Side chains at the interface of a minibinder and a CSD domain-containing protein

The target is a bacterial CSD domain-containing protein: MAQTGEVKFFNNDKGFGFIKPDDGGADIFVHISAVQESGLTGLNDAQKVSFDTEPDRRGKGPKAVNISVINA

The starting minibinder is the first parent sequence: GNPYLSEEELALLKADRLIERVRAIARAMGIDEKGLDIQAYYMYETEELALYVSMPDSPKNRAFLRRLIERYPALTPLKFKDSIILAGPVRLN

Predicted complex (target, then binder):
Amino acid sequence: MAQTGEVKFFNNDKGFGFIKPDDGGADIFVHISAVQESGLTGLNDAQKVSFDTEPDRRGKGPKAVNISVINA
Amino acid sequence: GNPYLSEEELALLKADRLIERVRAIARAMGIDEKGLDIQAYYMYETEELALYVSMPDSPKNRAFLRRLIERYPALTPLKFKDSIILAGPVRLN
């Protein structure tokens, strides 16, 4: 089931950012590759998003995948 | 060579080490670690760590972020609601 949250920041030049989940918990890492695989060119600060999480085999905790921008 | 530690395992060790170094700087400056959120992720394309530091906005916490920028000049400060954030790449070495 998809989660929702707000983009805390996304640096398109550096290719990563973090999402604050609406349900609480730790902020969720997002890499530009997952953004592009979701059909988006990038994300913007404060943007409301829907996303799934997957374990990041190379990092400490979940990463965001299947990202969509949502209208409130 | 002798690859008993994968590149991923080495990156995770360096991420832990980076987080502890940032916390050590915070302790030396008397920063309240209870409000300090530090995360590090490995970025394969650039072979760097994505460092993320978030805390409540205060003059003392801003001074801490300035000290971190002196140490890690590629980090970028930003503001999110009542928090200040420092985030960016840190080279593995």

All structures and outcomes here are computed rather than measured, and real binding may differ.

The first step is D16T/E45N. The binder's D16, in helix 1, forms a salt bridge with target K60, while its loop residue E45 grazes target H31. Should these swaps be made, recognition is predicted to continue about unaltered. Both new residues make only marginal contact, so the bridge seems dispensable. The parent sequence stays.

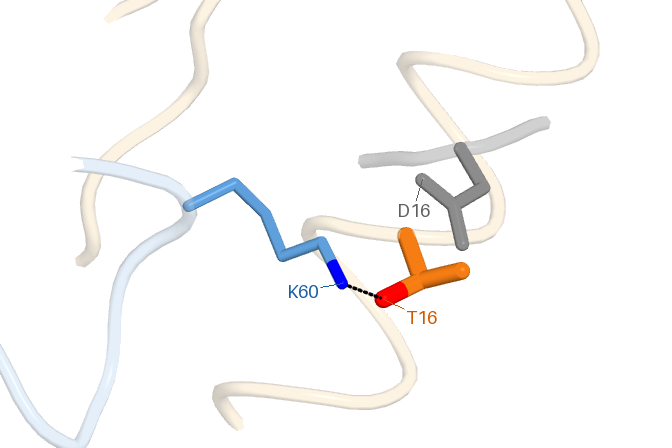
D16T beside target K60, with the old side chain gray, the new one orange and target residues blue. The close-ups each come from a single predicted structure, whose polar contacts are dashed; the text goes by what most predictions agree on, which may be fewer bonds.

K81H replaces a binder loop lysine paired with target E6. Bearing it, the binder is expected to bind with much the same strength. Histidine hardly reaches E6, suggesting that this salt bridge also adds little. The swap is dropped.

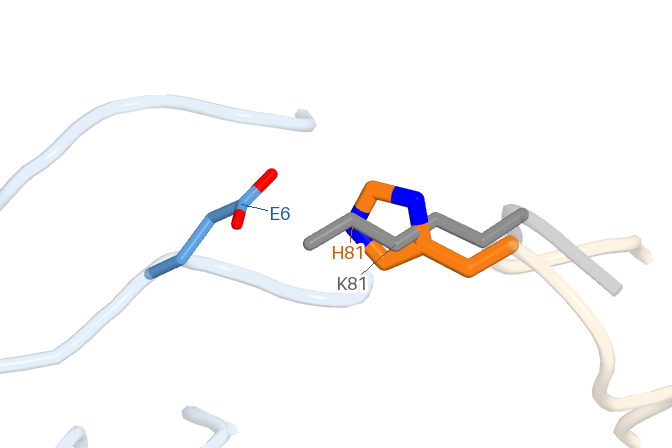
K81H beside target E6.

Y41H alters the binder's strand 1, where tyrosine rests against target F18, F29 and G61. Given this swap, the model expects greatly improved binding. Histidine gives up F18, keeps F29 and G61, and hydrogen-bonds to target D56. A smaller ring with polar nitrogens probably suits a site that is both aromatic and acidic. Y41H enters the parent sequence.

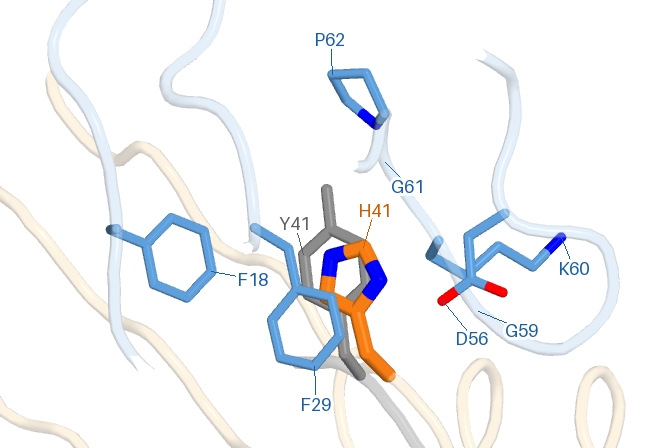
Y41H among target F18, F29, D56 and G61.

L78F changes a leucine in the binder's strand 3 that touches target F9. Should it be made, predicted recognition stays about level. Phenylalanine meets the same partner, and pairing two rings apparently offers nothing extra. Leucine remains.

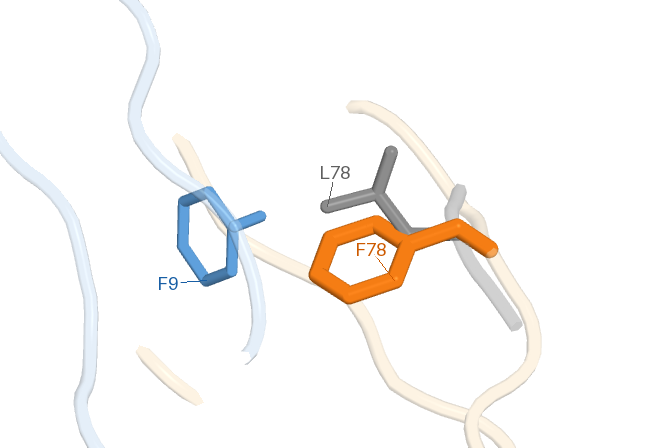
L78F beside target F9.

H41M/Y42D changes neighbors in strand 1. Binder H41 contacts target F29, D56 and G61, while binder Y42 lies against target R58, their backbones hydrogen-bonded. Bearing both swaps, the binder is predicted to bind less strongly. Methionine occupies the site without bonding to D56, and aspartate gains a salt bridge to R58 but loses the backbone bond. Either loss could be responsible, and neither swap is kept.

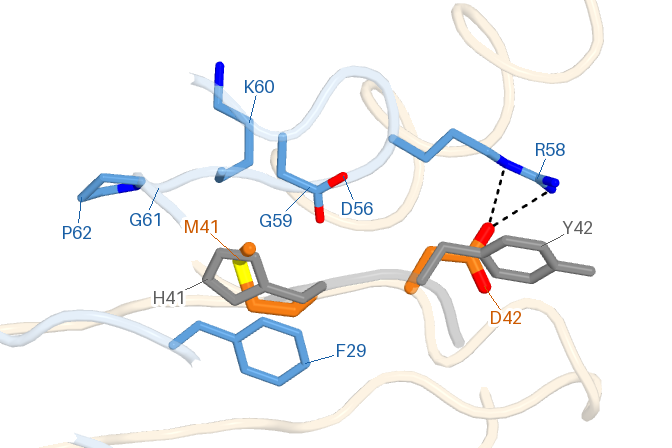
H41M/Y42D among target F29, D56, R58 and G61.

S83E/A87K falls in the binder's strand 4, where serine has no steady partner and alanine touches target F9 and F16. Given the pair, the model expects improved binding. Glutamate forms salt bridges with target K8 and K20, despite the target's nearby D27, and lysine keeps only F9. The new charge pairing is a plausible cause, though neither swap is tested alone. Both join the parent sequence.

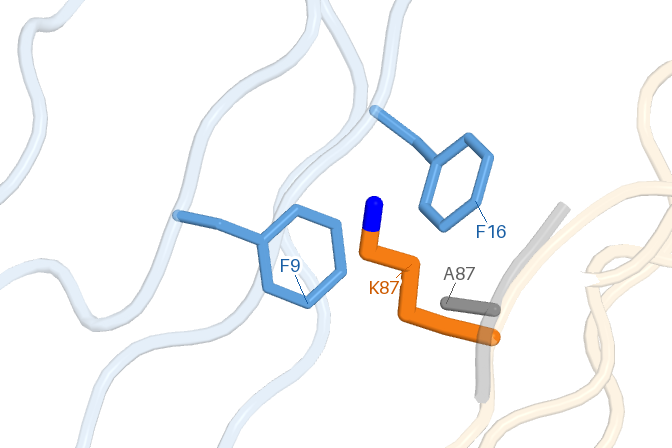
A87K beside target F9 and F16.

The next step is M43V/F80R. The binder's M43, in strand 1, touches target F16, F29 and H31, and its F80, in strand 3, lies across target E6, K8 and K20. Should both be swapped, recognition is expected to deteriorate. Valine misses H31, while arginine leaves E6 and K8 and forms a salt bridge with target D27. Poorer packing at either site may outweigh that bridge. The pair is discarded.

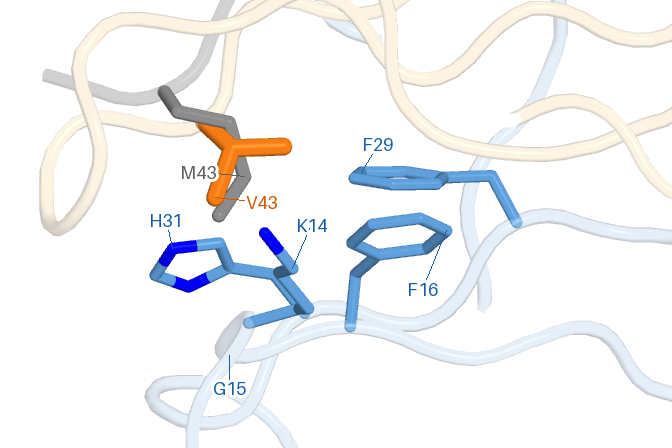
M43V near target F16, F29 and H31.

Y52I/F80N replaces that same phenylalanine along with binder Y52, in strand 2, which hydrogen-bonds to target K8 and D27 and leans on F9 and F18. With these swaps, the binder is modelled as binding less strongly. Isoleucine retains only F18, and asparagine just brushes K8. Removing two broad rings probably leaves this face poorly covered, though their shares cannot be separated. The parent sequence stands.

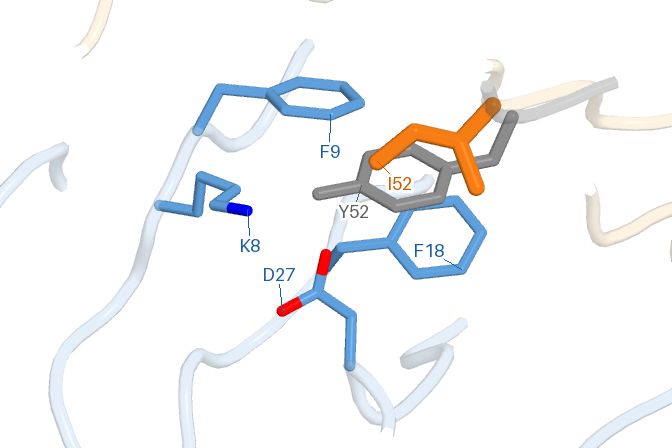
Y52I among target K8, F9, F18 and D27.

K87P revisits the binder's strand 4, where lysine touches target F9. Given proline, the model expects essentially unaltered binding. It contacts target F9 and F16, and the result suggests that the lysine's charge is unnecessary. Lysine nevertheless stays.

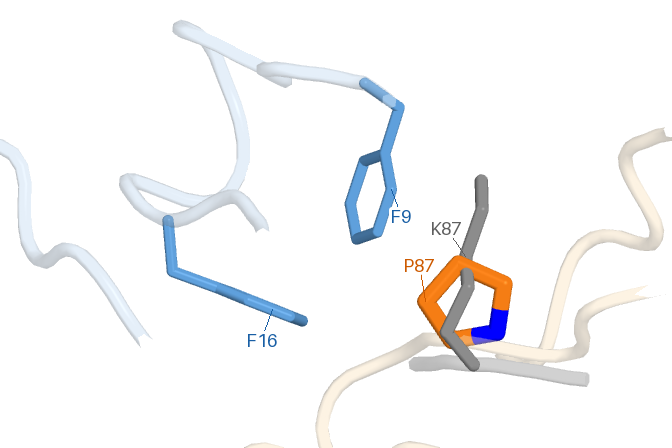
K87P beside target F9 and F16.

P89L, further along that strand, replaces a proline with no stable target contact in the parent sequence. Should it be made, recognition is predicted to improve. Leucine reaches target K14 and F16, probably burying nonpolar surface against the lysine's carbon chain and the aromatic ring. P89L is carried forward.

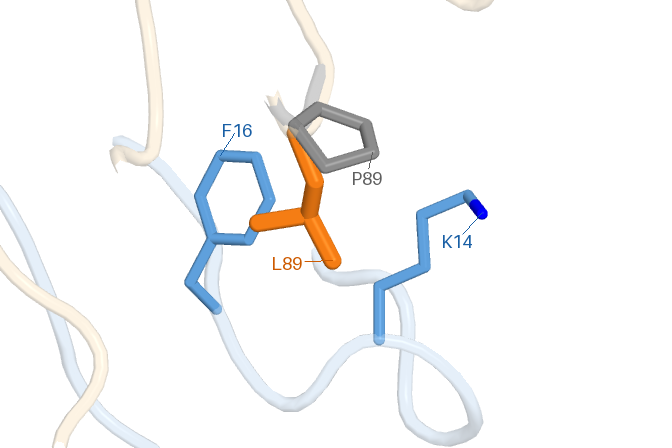
P89L beside target K14 and F16.

L78K puts a charge where the binder's leucine meets target F9. Bearing it, the binder has about the same predicted strength. Lysine keeps F9 and adds a salt bridge to target D45. Since leucine, phenylalanine and lysine fare alike, some carbon against F9 may be enough. The swap is set aside.

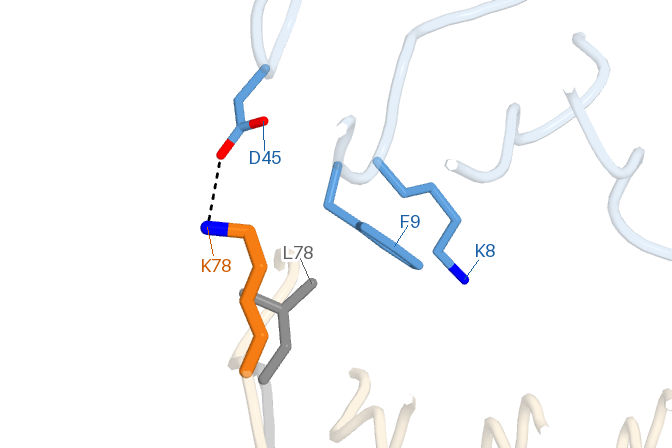
L78K near target K8, F9 and D45.

A15Q lengthens a residue in the binder's helix 1 that scarcely reaches target K60. Given this swap, the model expects diminished binding. Glutamine hydrogen-bonds to the backbone of target R58 and K60 and touches G59, but binder L12 and D16 lose their packing against K60. The added bulk may disturb how the helix sits on this loop. Alanine is retained.

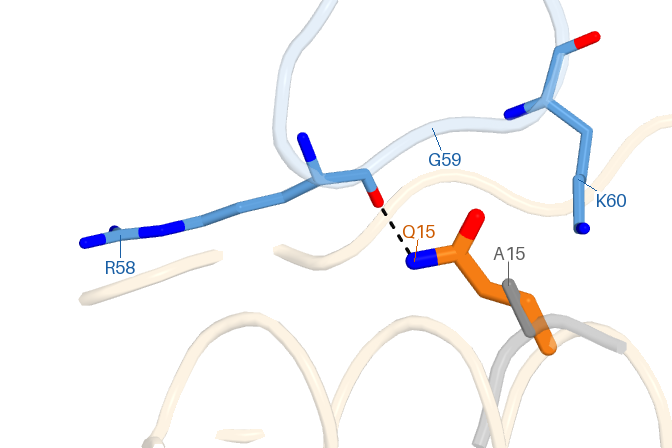
A15Q beside target R58, G59 and K60.

Y52H shrinks the binder ring that spans target K8, F9, F18 and D27. Should it be made, predicted recognition deteriorates. Histidine keeps these neighbors and the hydrogen bond to K8, but loses the bond to D27. Tyrosine's longer reach and hydroxyl likely let it serve both partners, and it stays.

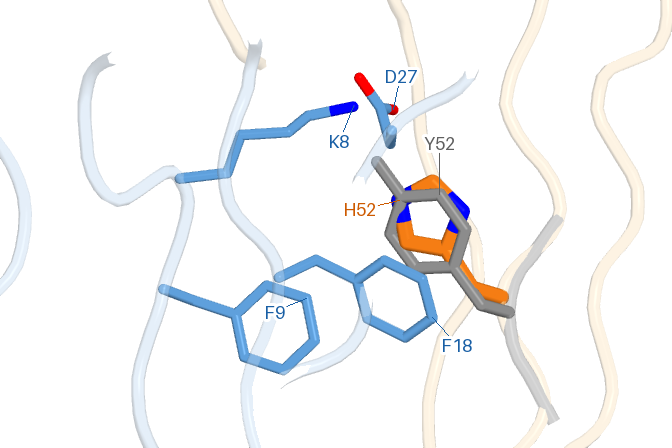
Y52H among target K8, F9, F18 and D27.

Y42W enlarges the binder ring lying against target R58. Bearing tryptophan, the binder is expected to bind about as strongly as before. Both the packing and the backbone bond persist, so the larger ring seems merely tolerated. It is not adopted.

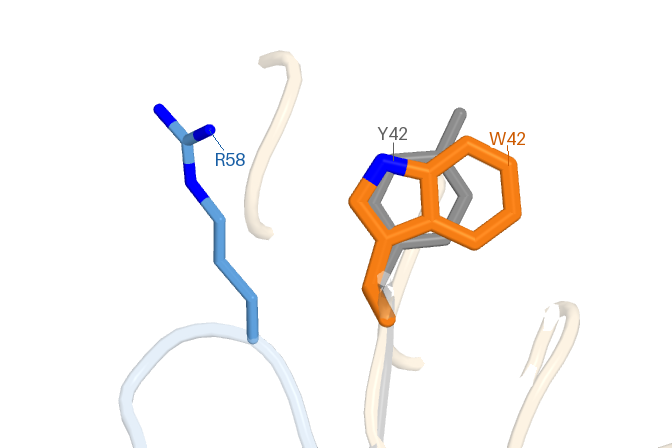
Y42W beside target R58.

D37Q neutralizes an aspartate in the binder's strand 1 that bonds to the backbone of target D27 while sitting near its negative charge. Given glutamine, the model expects little change in binding. The repulsion disappears and a further hydrogen bond to D27 forms, so the contacts do not explain the lack of gain. Aspartate remains.

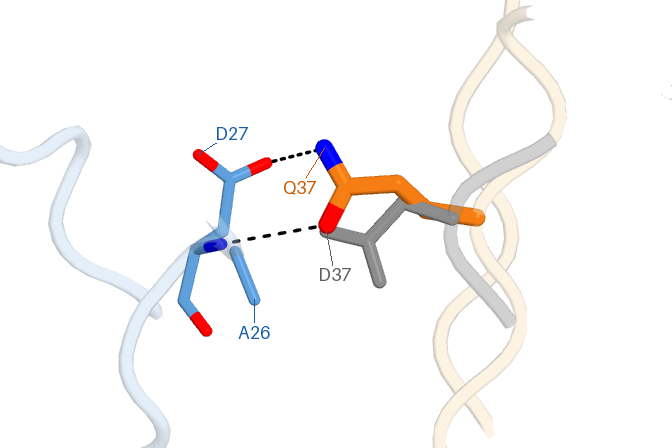
D37Q beside target A26 and D27.

M43F replaces the binder methionine that now touches target G15, F16 and H31. Should it be made, recognition is predicted to worsen. Phenylalanine keeps F16 and H31 and trades G15 for F29. The contacts give no clear cause, though a flexible chain may fit better than a rigid ring. Methionine is kept.

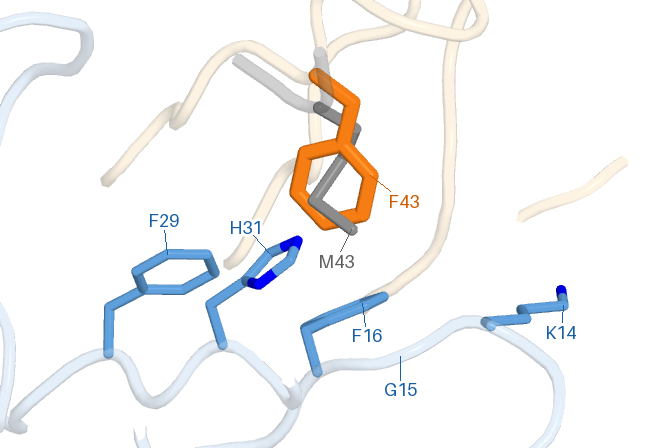
M43F among target G15, F16, F29 and H31.

H41T removes the binder ring set among target F29, D56 and G61. Bearing threonine, the binder is predicted to bind far less strongly. It still touches F29 and hydrogen-bonds to D56, but contacts target R58 and G59 in place of G61. The bond alone thus seems insufficient, and histidine's shape probably matters too. The parent sequence is unchanged.

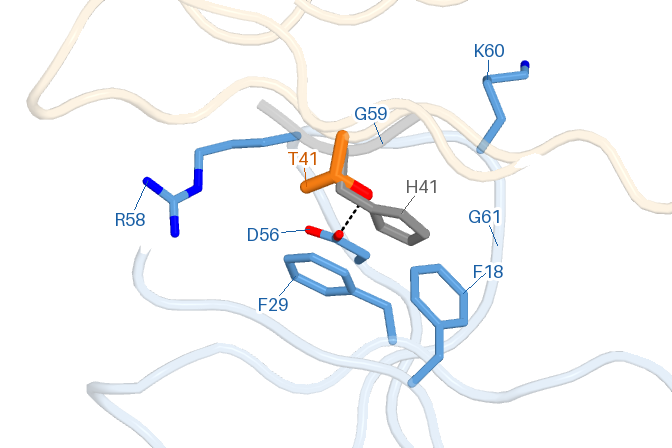
H41T among target F29, D56, R58, G59 and G61.

The best design carries Y41H/S83E/A87K/P89L and is predicted to bind far better than the start: GNPYLSEEELALLKADRLIERVRAIARAMGIDEKGLDIQAHYMYETEELALYVSMPDSPKNRAFLRRLIERYPALTPLKFKDEIILKGLVRLN

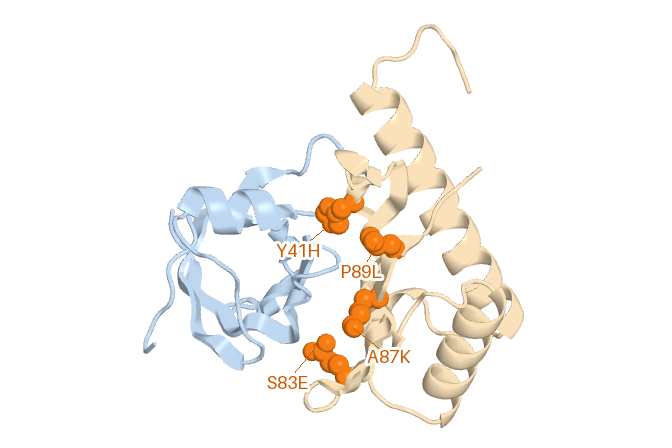
The final complex, with the target pale blue, the binder pale orange and the changed side chains as orange spheres.

The predictions favor a binder that covers the target's aromatic face, F9, F16, F18 and F29, while bonding to the charged residues around it. Above all they favor histidine at binder position 41, a compact ring that reaches target D56. They also favor tyrosine at 52, bonding to target K8 and D27, flexible methionine at 43, and nonpolar leucine at 89 against target K14 and F16. Support for phenylalanine at 80, glutamate at 83 and an aromatic residue at 42 is less certain, since it rests on paired swaps. Binder positions 78 and 87 tolerate variety.

The predictions disfavor glutamine's bulk at binder position 15, threonine or tyrosine at 41, phenylalanine at 43 and shorter side chains at 52. They give little reason to add a salt bridge or hydrogen bond for its own sake, particularly where it costs existing packing.